# Nanobody substitutions against a STAS/SEC14 domain protein

The target is a STAS/SEC14 domain-containing protein from Halobacteria.

Target sequence: MAETERKPESQRAEQEWSLYVEDGVVIAEFPEGMPTERSEFEKVNQRFETLASRPDVHAHLSWLKMDKALSKDVFEKAQEAAKMGLEYDITKWVMVSDGIKNMALRSKISDISGVETNTANTFSEGMEWAQR

Starting nanobody binder, numbered sequentially along the chain: EVQLLESGGGEVQPGGSLRLSCAASGFTISEHTMSWYRQAPGKQREWVSVIFKTGKITYAESVKGRFTISRDNAKNTLYLQMSSLRAEDTAVYYCTSRRISPGGNIVIDKYWGQGTLVTVKP

Backbone model:
Amino acid sequence: MAETERKPESQRAEQEWSLYVEDGVVIAEFPEGMPTERSEFEKVNQRFETLASRPDVHAHLSWLKMDKALSKDVFEKAQEAAKMGLEYDITKWVMVSDGIKNMALRSKISDISGVETNTANTFSEGMEWAQR
Amino acid sequence: EVQLLESGGGEVQPGGSLRLSCAASGFTISEHTMSWYRQAPGKQREWVSVIFKTGKITYAESVKGRFTISRDNAKNTLYLQMSSLRAEDTAVYYCTSRRISPGGNIVIDKYWGQGTLVTVKP
């Protein structure tokens, strides 16, 4: 598994997740067609913690562009990230999608004490809430 | 009134050590996220180290292993122990604080000290 060959970056860029910081928000972009195994979300969470280490980050936006339903493993990894994010003052989580995926993920994250959650249908709406 | 007062800066030889202090008044530092920033002449301000309200500690890569952040809650004072100092550590060092509201919503009360100059001689 660790030695599995990977396609060139230019051929996979549109189907790979990315995490970055914009205006104090850690944005996680999850495109359609990305790998959804537990091990892939372990990598997502490692990147999240790296960005969360910055003193100028306070919120997270999950941008869910994928069509498939989210698995139990994905929900568990998201809850782990939200709990870990509290250690770094990340207390707001907004889920963005054009469907019910944002409500399902929000439901799981809302169980975590100290995390304020919301949903949005567009990136702009999600960012506006995250920056409040 | 909230005040952050840095001290402990000065001139030091390469490889030397300094301890910066930041005395806080008007709030309790254990209830805030406290950090050190620095700004070298002609450069943008950069973060150096953070001690989060939760007690989690992080460092900028450029100072890991050389700098140590700590706080003394009884004295309401934040510290930065700097060792193995290099010319590139020359900067004005600033203490900062920010508060997270009860209930988890961030209320950005960000306070800055006036800074203390650290000069590492060639």

All structures and outcomes here are computed predictions about the interface, not measurements.

## 1. Thr54 to Asn

Should Thr54 to Asn, in the binder's CDR2, be considered a gain-of-binding variant?

Result: No, it is predicted to lose binding, so the starting sequence remains the working design. Both side chains hydrogen-bond to the backbone of target Glu87, but only threonine also packs against that helix residue. Its methyl-bearing branch may supply a fit that asparagine lacks.

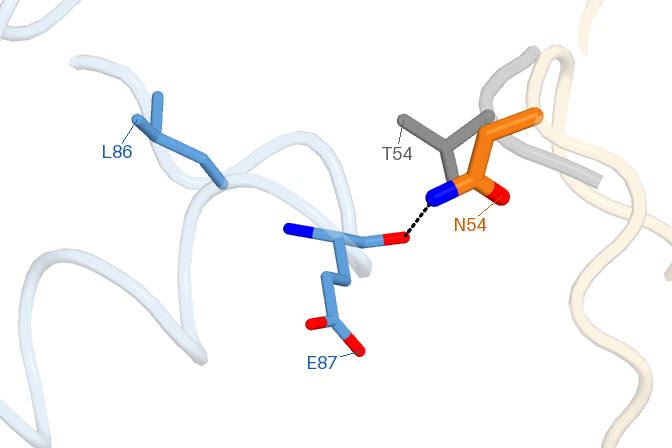
Thr54 to Asn beside target Leu86 and Glu87, with the old side chain gray, the new one orange and target residues blue. Throughout, dashed lines are the polar contacts of just the one model drawn; the text goes by what most predictions agree on, which may be fewer bonds.

## 2. Val50 to Met

Suppose Val50 to Met is introduced into CDR2. What happens to binding?

Result: It is predicted to weaken, and Val50 stays. Either residue rests against target Pro55, but the variant loses two hydrogen bonds, from binder Lys56 to target Tyr88 and from binder Thr58 to the target Ser53 backbone. Although Lys56 gains contact with target Glu87, the longer methionine may unsettle its neighbours.

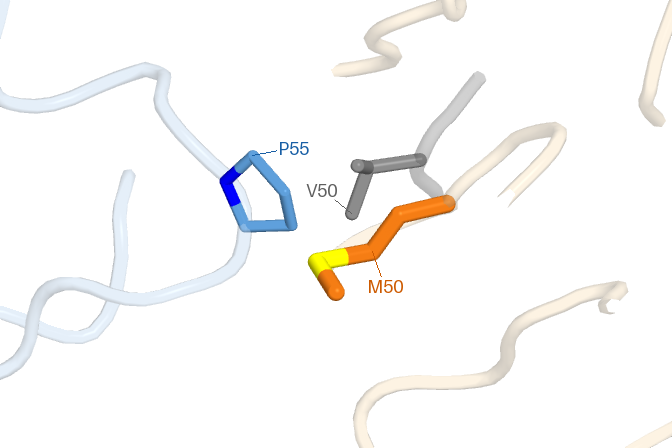
Val50 to Met beside target Pro55.

## 3. Substitutions at 52, 56, 100 and 105

Does the binder attach better after Phe52 to Thr and Lys56 to Asp in CDR2, with Ile100 to Leu and Asn105 to Arg in CDR3?

Result: No, it is predicted to attach far less well, and none is kept. In the working design, Phe52 lies against target Tyr88 and Asp89, Lys56 forms a salt bridge with target Glu49, Ile100 meets target Asp89, and Asn105 is peripheral. The variant cannot be placed reliably. Losing the ring and reversing a charge are plausible causes, but their effects are not separated here.

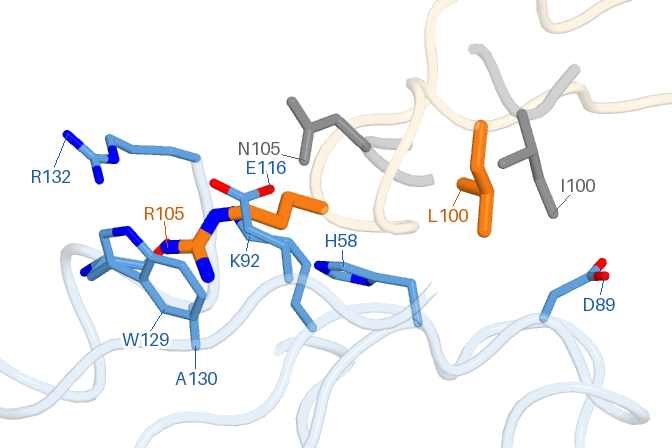
Asn105 to Arg and Ile100 to Leu, laid onto the earlier pose, with target His58, Asp89, Lys92, Glu116 and Arg132.

## 4. Phe52 to Ile

True or false: the CDR2 variant Phe52 to Ile would outperform the working design in binding.

Result: False, it is predicted to underperform by a wide margin, so Phe52 stays. This substitution alone leaves no dependable binding arrangement. Isoleucine is hydrophobic too, which suggests that target Tyr88 and Asp89 are better covered by a broad, flat ring than by a branched chain.

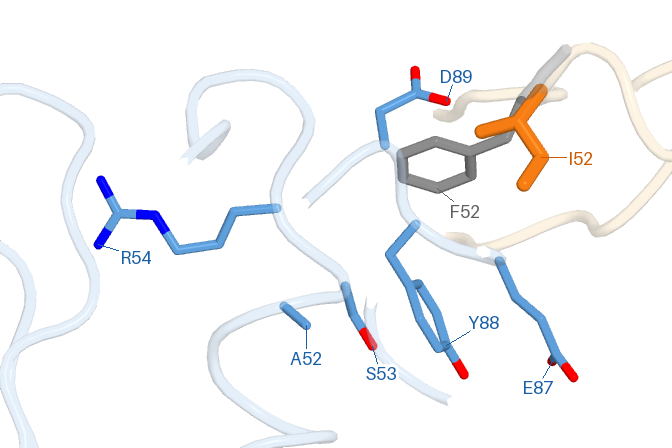
Phe52 to Ile, laid onto the earlier pose, near target Ser53, Tyr88 and Asp89.

## 5. Thr58 to Asn

Does Thr58 to Asn, in CDR2, favour binding or disfavour it?

Result: It favours predicted binding and joins the working design. Asparagine keeps the hydrogen bond to the target Ser53 backbone and adds one to its side chain. An amide can both donate and accept hydrogen bonds, which probably suits this loop serine. The gain comes even though binder position 58 stops packing against target Tyr88, and binder Lys56 trades its bond to that tyrosine for contact with target Glu87.

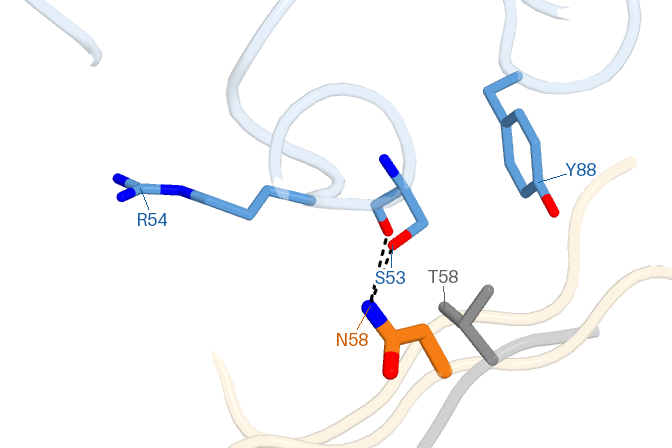
Thr58 to Asn with target Ser53, Arg54 and Tyr88.

## 6. Gly104 to Arg

Should Gly104 to Arg, in CDR3, count as a gain-of-binding variant?

Result: Yes, it is predicted to gain binding and is carried forward. Glycine's backbone hydrogen bond to target Thr91 disappears, and arginine only grazes target Glu116. The benefit may instead come from how the loop settles: binder Ile106 gains packing with target Thr91 and a backbone hydrogen bond to Glu116, while binder Ile108 reaches target His58.

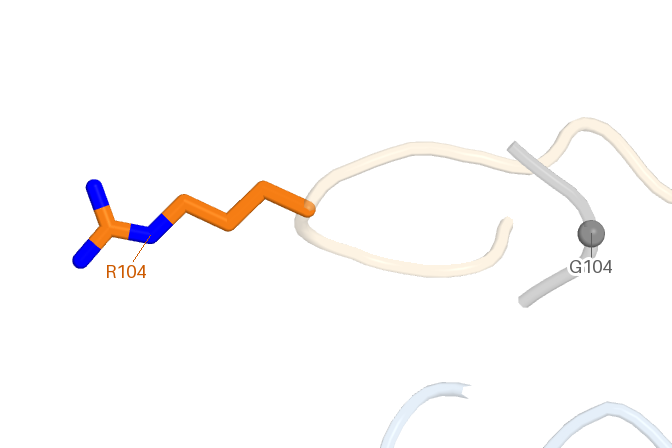
Gly104 to Arg, with the old binder laid onto the new pose and no target residue close enough to draw.

## 7. Thr54 to Arg

Suppose CDR2 receives Thr54 to Arg. What happens to binding?

Result: It is predicted to weaken sharply, and Thr54 stays. Arginine bonds to the backbone of target Leu86 instead of Glu87, and the binder shifts. Some new hydrogen bonds form, but salt bridges break between binder Lys56 and target Glu87 and between binder Arg98 and target Asp89. The long side chain seems to fit only at the wider interface's expense.

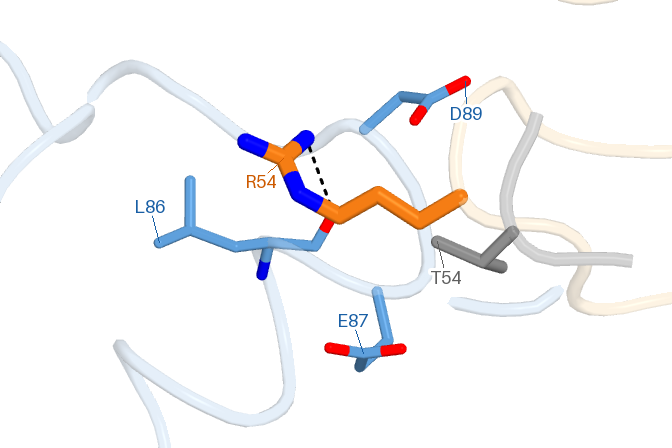
Thr54 to Arg with target Leu86, Glu87 and Asp89.

## 8. Lys53 to Arg

Can you say whether the binder attaches better after Lys53 to Arg in CDR2?

Result: No, predicted attachment is about as before, and Lys53 stays. Arginine turns a marginal contact with target Asp89 into a salt bridge, and binder Ile106 gains target Gly114. Losses appear to offset this: binder Phe52 and Ile108 stop packing against target Asp89 and His58, respectively, and Ile106 loses its bond to target Glu116.

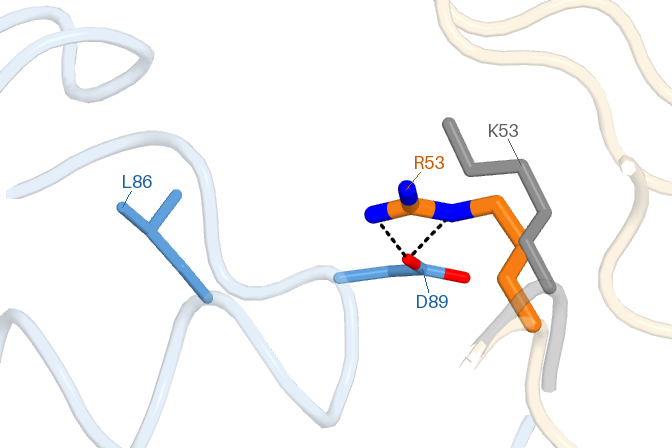
Lys53 to Arg with target Leu86 and Asp89.

## 9. Asn58 to Asp

True or false: Asn58 to Asp in CDR2 would bind better than the working design.

Result: False, predicted binding is far worse, so Asn58 stays. Asparagine bonds to both backbone and side chain of target Ser53, whereas the variant has no trustworthy placement. Aspartate is similar in shape, but it is negative and its side chain cannot donate a hydrogen bond. Either difference could explain the loss.

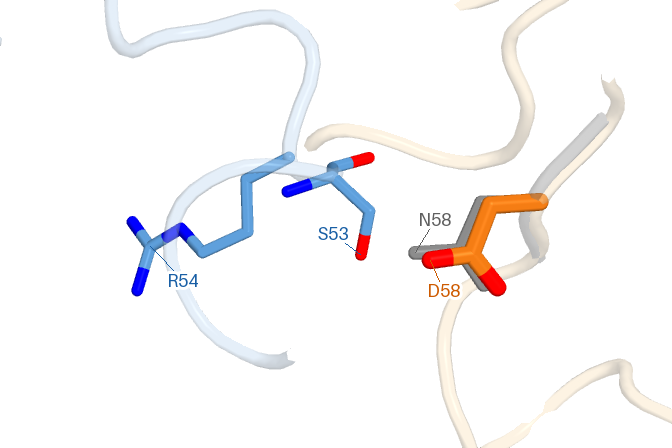
Asn58 to Asp, laid onto the earlier pose, beside target Ser53 and Arg54.

## 10. Substitutions at 56, 58, 100 and 106

Do Lys56 to Asp and Asn58 to Asp in CDR2, with Ile100 to Val and Ile106 to Val in CDR3, favour binding or disfavour it?

Result: They strongly disfavour predicted binding and are dropped. No reliable complex emerges. Aspartate would put a negative charge where Lys56 pairs with target Glu87, and the valines shorten two side chains that lie against target Thr91. Asn58 to Asp is already very damaging alone, so the other substitutions cannot be judged.

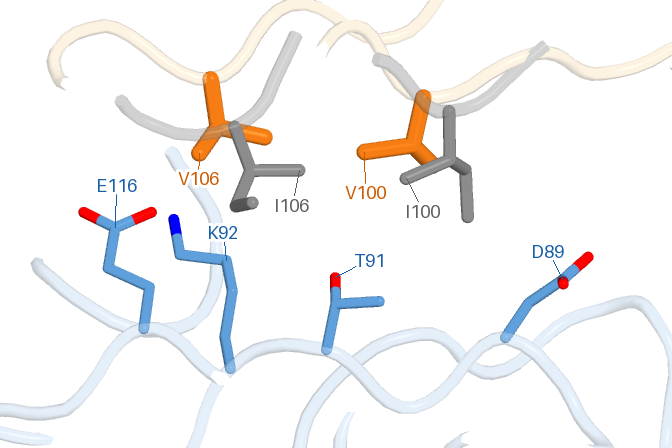
Ile106 to Val and Ile100 to Val, laid onto the earlier pose, with target Asp89, Thr91, Lys92 and Glu116.

## 11. Ser35 to Ile

Is Ser35 to Ile, in CDR1, a gain-of-binding variant?

Result: No, its predicted effect is neutral, and Ser35 stays. Both residues touch target Pro55, so extra hydrophobic bulk apparently adds little. Elsewhere, binder Ile106 gains contact with target His58 but loses its backbone hydrogen bond to target Glu116.

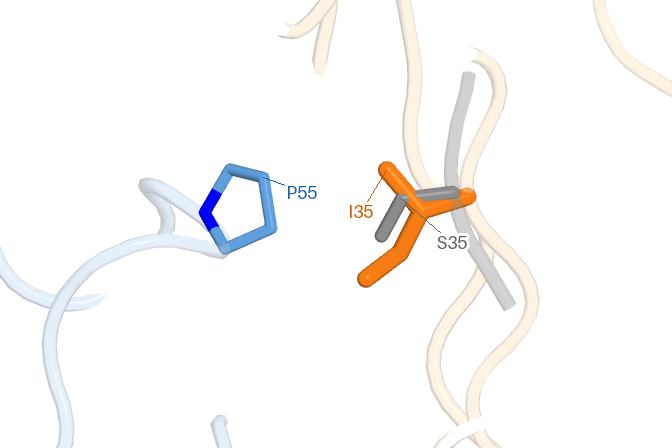
Ser35 to Ile beside target Pro55.

## 12. Substitutions at 58, 98, 100 and 104

Suppose Asn58 to Thr in CDR2 is combined with Arg98 to Thr, Ile100 to Tyr and Arg104 to Tyr in CDR3. What happens to binding?

Result: It is predicted to weaken greatly, and the working design stands. Thr58 gives up the bond to the target Ser53 side chain. Binder position 98 loses its bonds to target Pro55 and Asp89, and position 100 its packing against target Asp89 and Thr91. The binder shifts, with Tyr104 meeting target Arg132. Loosening around Asp89 may matter, though no single substitution can be blamed.

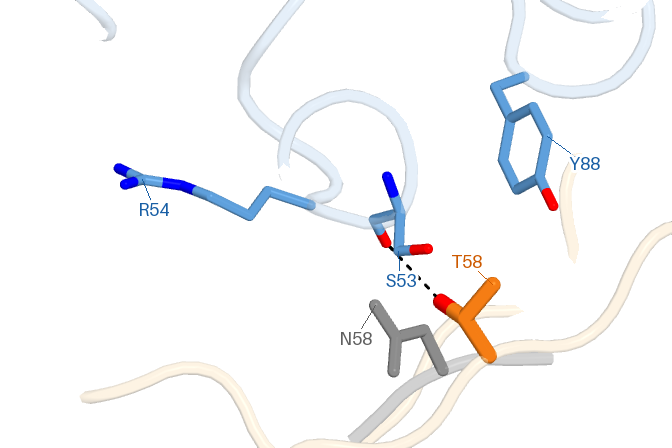
Asn58 to Thr with target Ser53, Arg54 and Tyr88.

## 13. Substitutions at 50, 58, 100 and 106

Does the binder attach better after Val50 to Ile and Asn58 to His in CDR2, plus Ile100 to Tyr and Ile106 to Leu in CDR3?

Result: No, it is expected to attach much less well, and all four are discarded. In the working design, Val50 meets target Pro55, Asn58 bonds to target Ser53, and both isoleucines contact target Thr91. Larger or differently branched residues may fit poorly, but the variant's position is too uncertain for contacts to explain the loss.

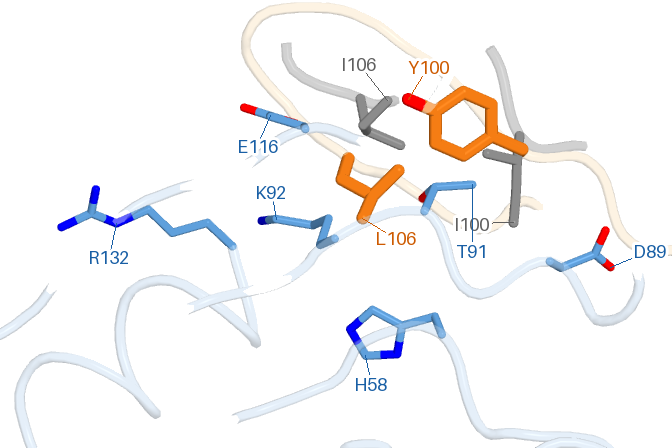
Ile106 to Leu and Ile100 to Tyr with target His58, Asp89, Thr91 and Glu116.

## 14. Substitutions at 58, 100, 105 and 108

True or false: Asn58 to Asp in CDR2, with Ile100 to Met, Asn105 to Arg and Ile108 to Asn in CDR3, would outperform the working design.

Result: False, it is predicted to bind far worse and is not adopted. There is no convincing docked arrangement, and aspartate at binder position 58 could suffice to explain that. Asn105 only brushes target Glu116. Replacing Ile100 against target Asp89 and Thr91, or Ile108 against target His58, may cost packing as well.

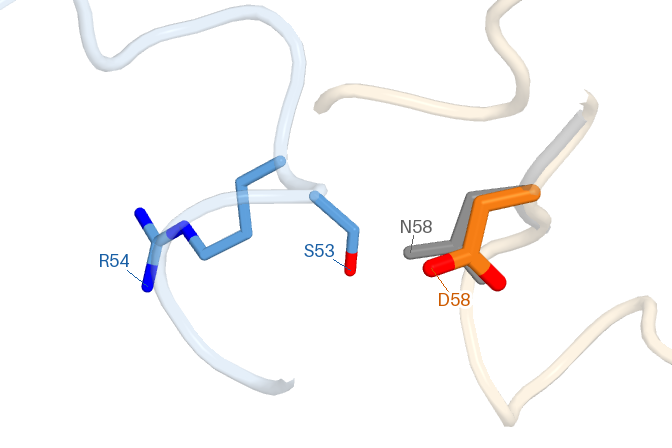
Asn58 to Asp in this combined variant, laid onto the earlier pose, with target Ser53 and Arg54.

## 15. Thr33 to Arg

Does Thr33 to Arg, in CDR1, favour binding or disfavour it?

Result: It heavily disfavours predicted binding, so Thr33 stays. Threonine hydrogen-bonds to target Asp89, while with arginine the binder's placement becomes uncertain. A positive charge might seem a natural partner for aspartate, but there is probably too little room for so long a side chain.

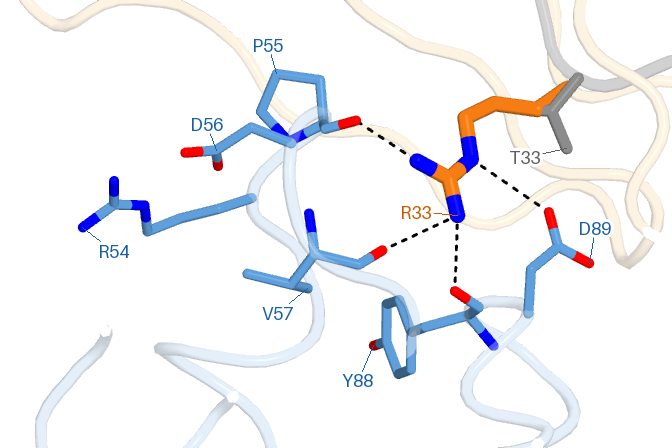
Thr33 to Arg, laid onto the earlier pose, near target Pro55, Asp56, Tyr88 and Asp89.

## 16. Substitutions at 52, 98, 105 and 106

Should Phe52 to Tyr in CDR2, with Arg98 to Asn, Asn105 to Pro and Ile106 to Pro in CDR3, be considered a gain-of-binding variant?

Result: Yes, it is predicted to gain binding, and all four are kept. Tyr52 retains ring packing against target Ser53 and Tyr88, though not Asp89, and adds hydrogen bonds to the backbone of target Ala52 and Arg54. Pro105 rests on target Glu116 and Pro106 on target Thr91 and Gly114, and the prolines may stiffen CDR3. Binder Lys56 leaves target Glu87 and regains its bonds to target Glu49 and Tyr88.

In exchange, Asn98 lacks arginine's bonds to target Pro55 and Asp89. Binder positions 54, 58 and 106 also lose hydrogen bonds to target Glu87, the Ser53 side chain and Glu116, respectively. The improvement belongs to the combination, since none of these substitutions is tried alone.

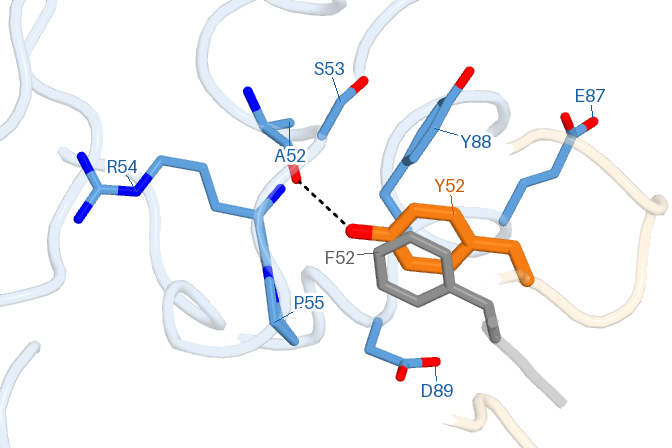
Phe52 to Tyr with target Ala52, Ser53, Arg54, Tyr88 and Asp89.

## The resulting design

The best design combines Phe52 to Tyr, Thr58 to Asn, Arg98 to Asn, Gly104 to Arg, Asn105 to Pro and Ile106 to Pro. It is predicted to bind far better than the start, with a confidently modelled interface.

Its sequence: EVQLLESGGGEVQPGGSLRLSCAASGFTISEHTMSWYRQAPGKQREWVSVIYKTGKINYAESVKGRFTISRDNAKNTLYLQMSSLRAEDTAVYYCTSNRISPGRPPVIDKYWGQGTLVTVKP

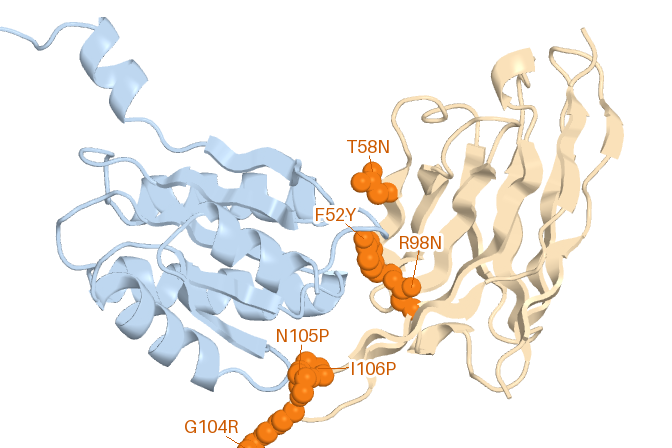
The whole final complex, with the target pale blue, the binder pale orange and side chains that differ from the start as orange spheres.

## What this target wants from a binder

The predictions favour a CDR2 fitted closely to the target's Ser53 loop and the helix end at Glu87 and Tyr88. On the binder, that means an aromatic ring at 52, threonine at 54 and the neutral amide of asparagine at 58. Binder Lys56 offers a positive charge to nearby target glutamates, although it is never changed alone.

Target Pro55 is surrounded by binder Tyr37 and Trp47 from the framework, a compact Val50, and position 35, where serine and isoleucine do about equally well. Target Asp89 meets the binder's small, polar Thr33 and hydrophobic Ile100 and Ile108. A salt bridge to it appears optional, since adding one brings no net gain and the best design has none. In CDR3, the predictions favour arginine over glycine at 104 and, as part of a combination, prolines at 105 and 106.

They argue against longer side chains such as arginine at binder positions 33 and 54 or methionine at 50, against removing the ring at 52, and against aspartate at 58. Every variant replacing binder Ile100 also fares badly, but always alongside other substitutions, so that warning is less certain.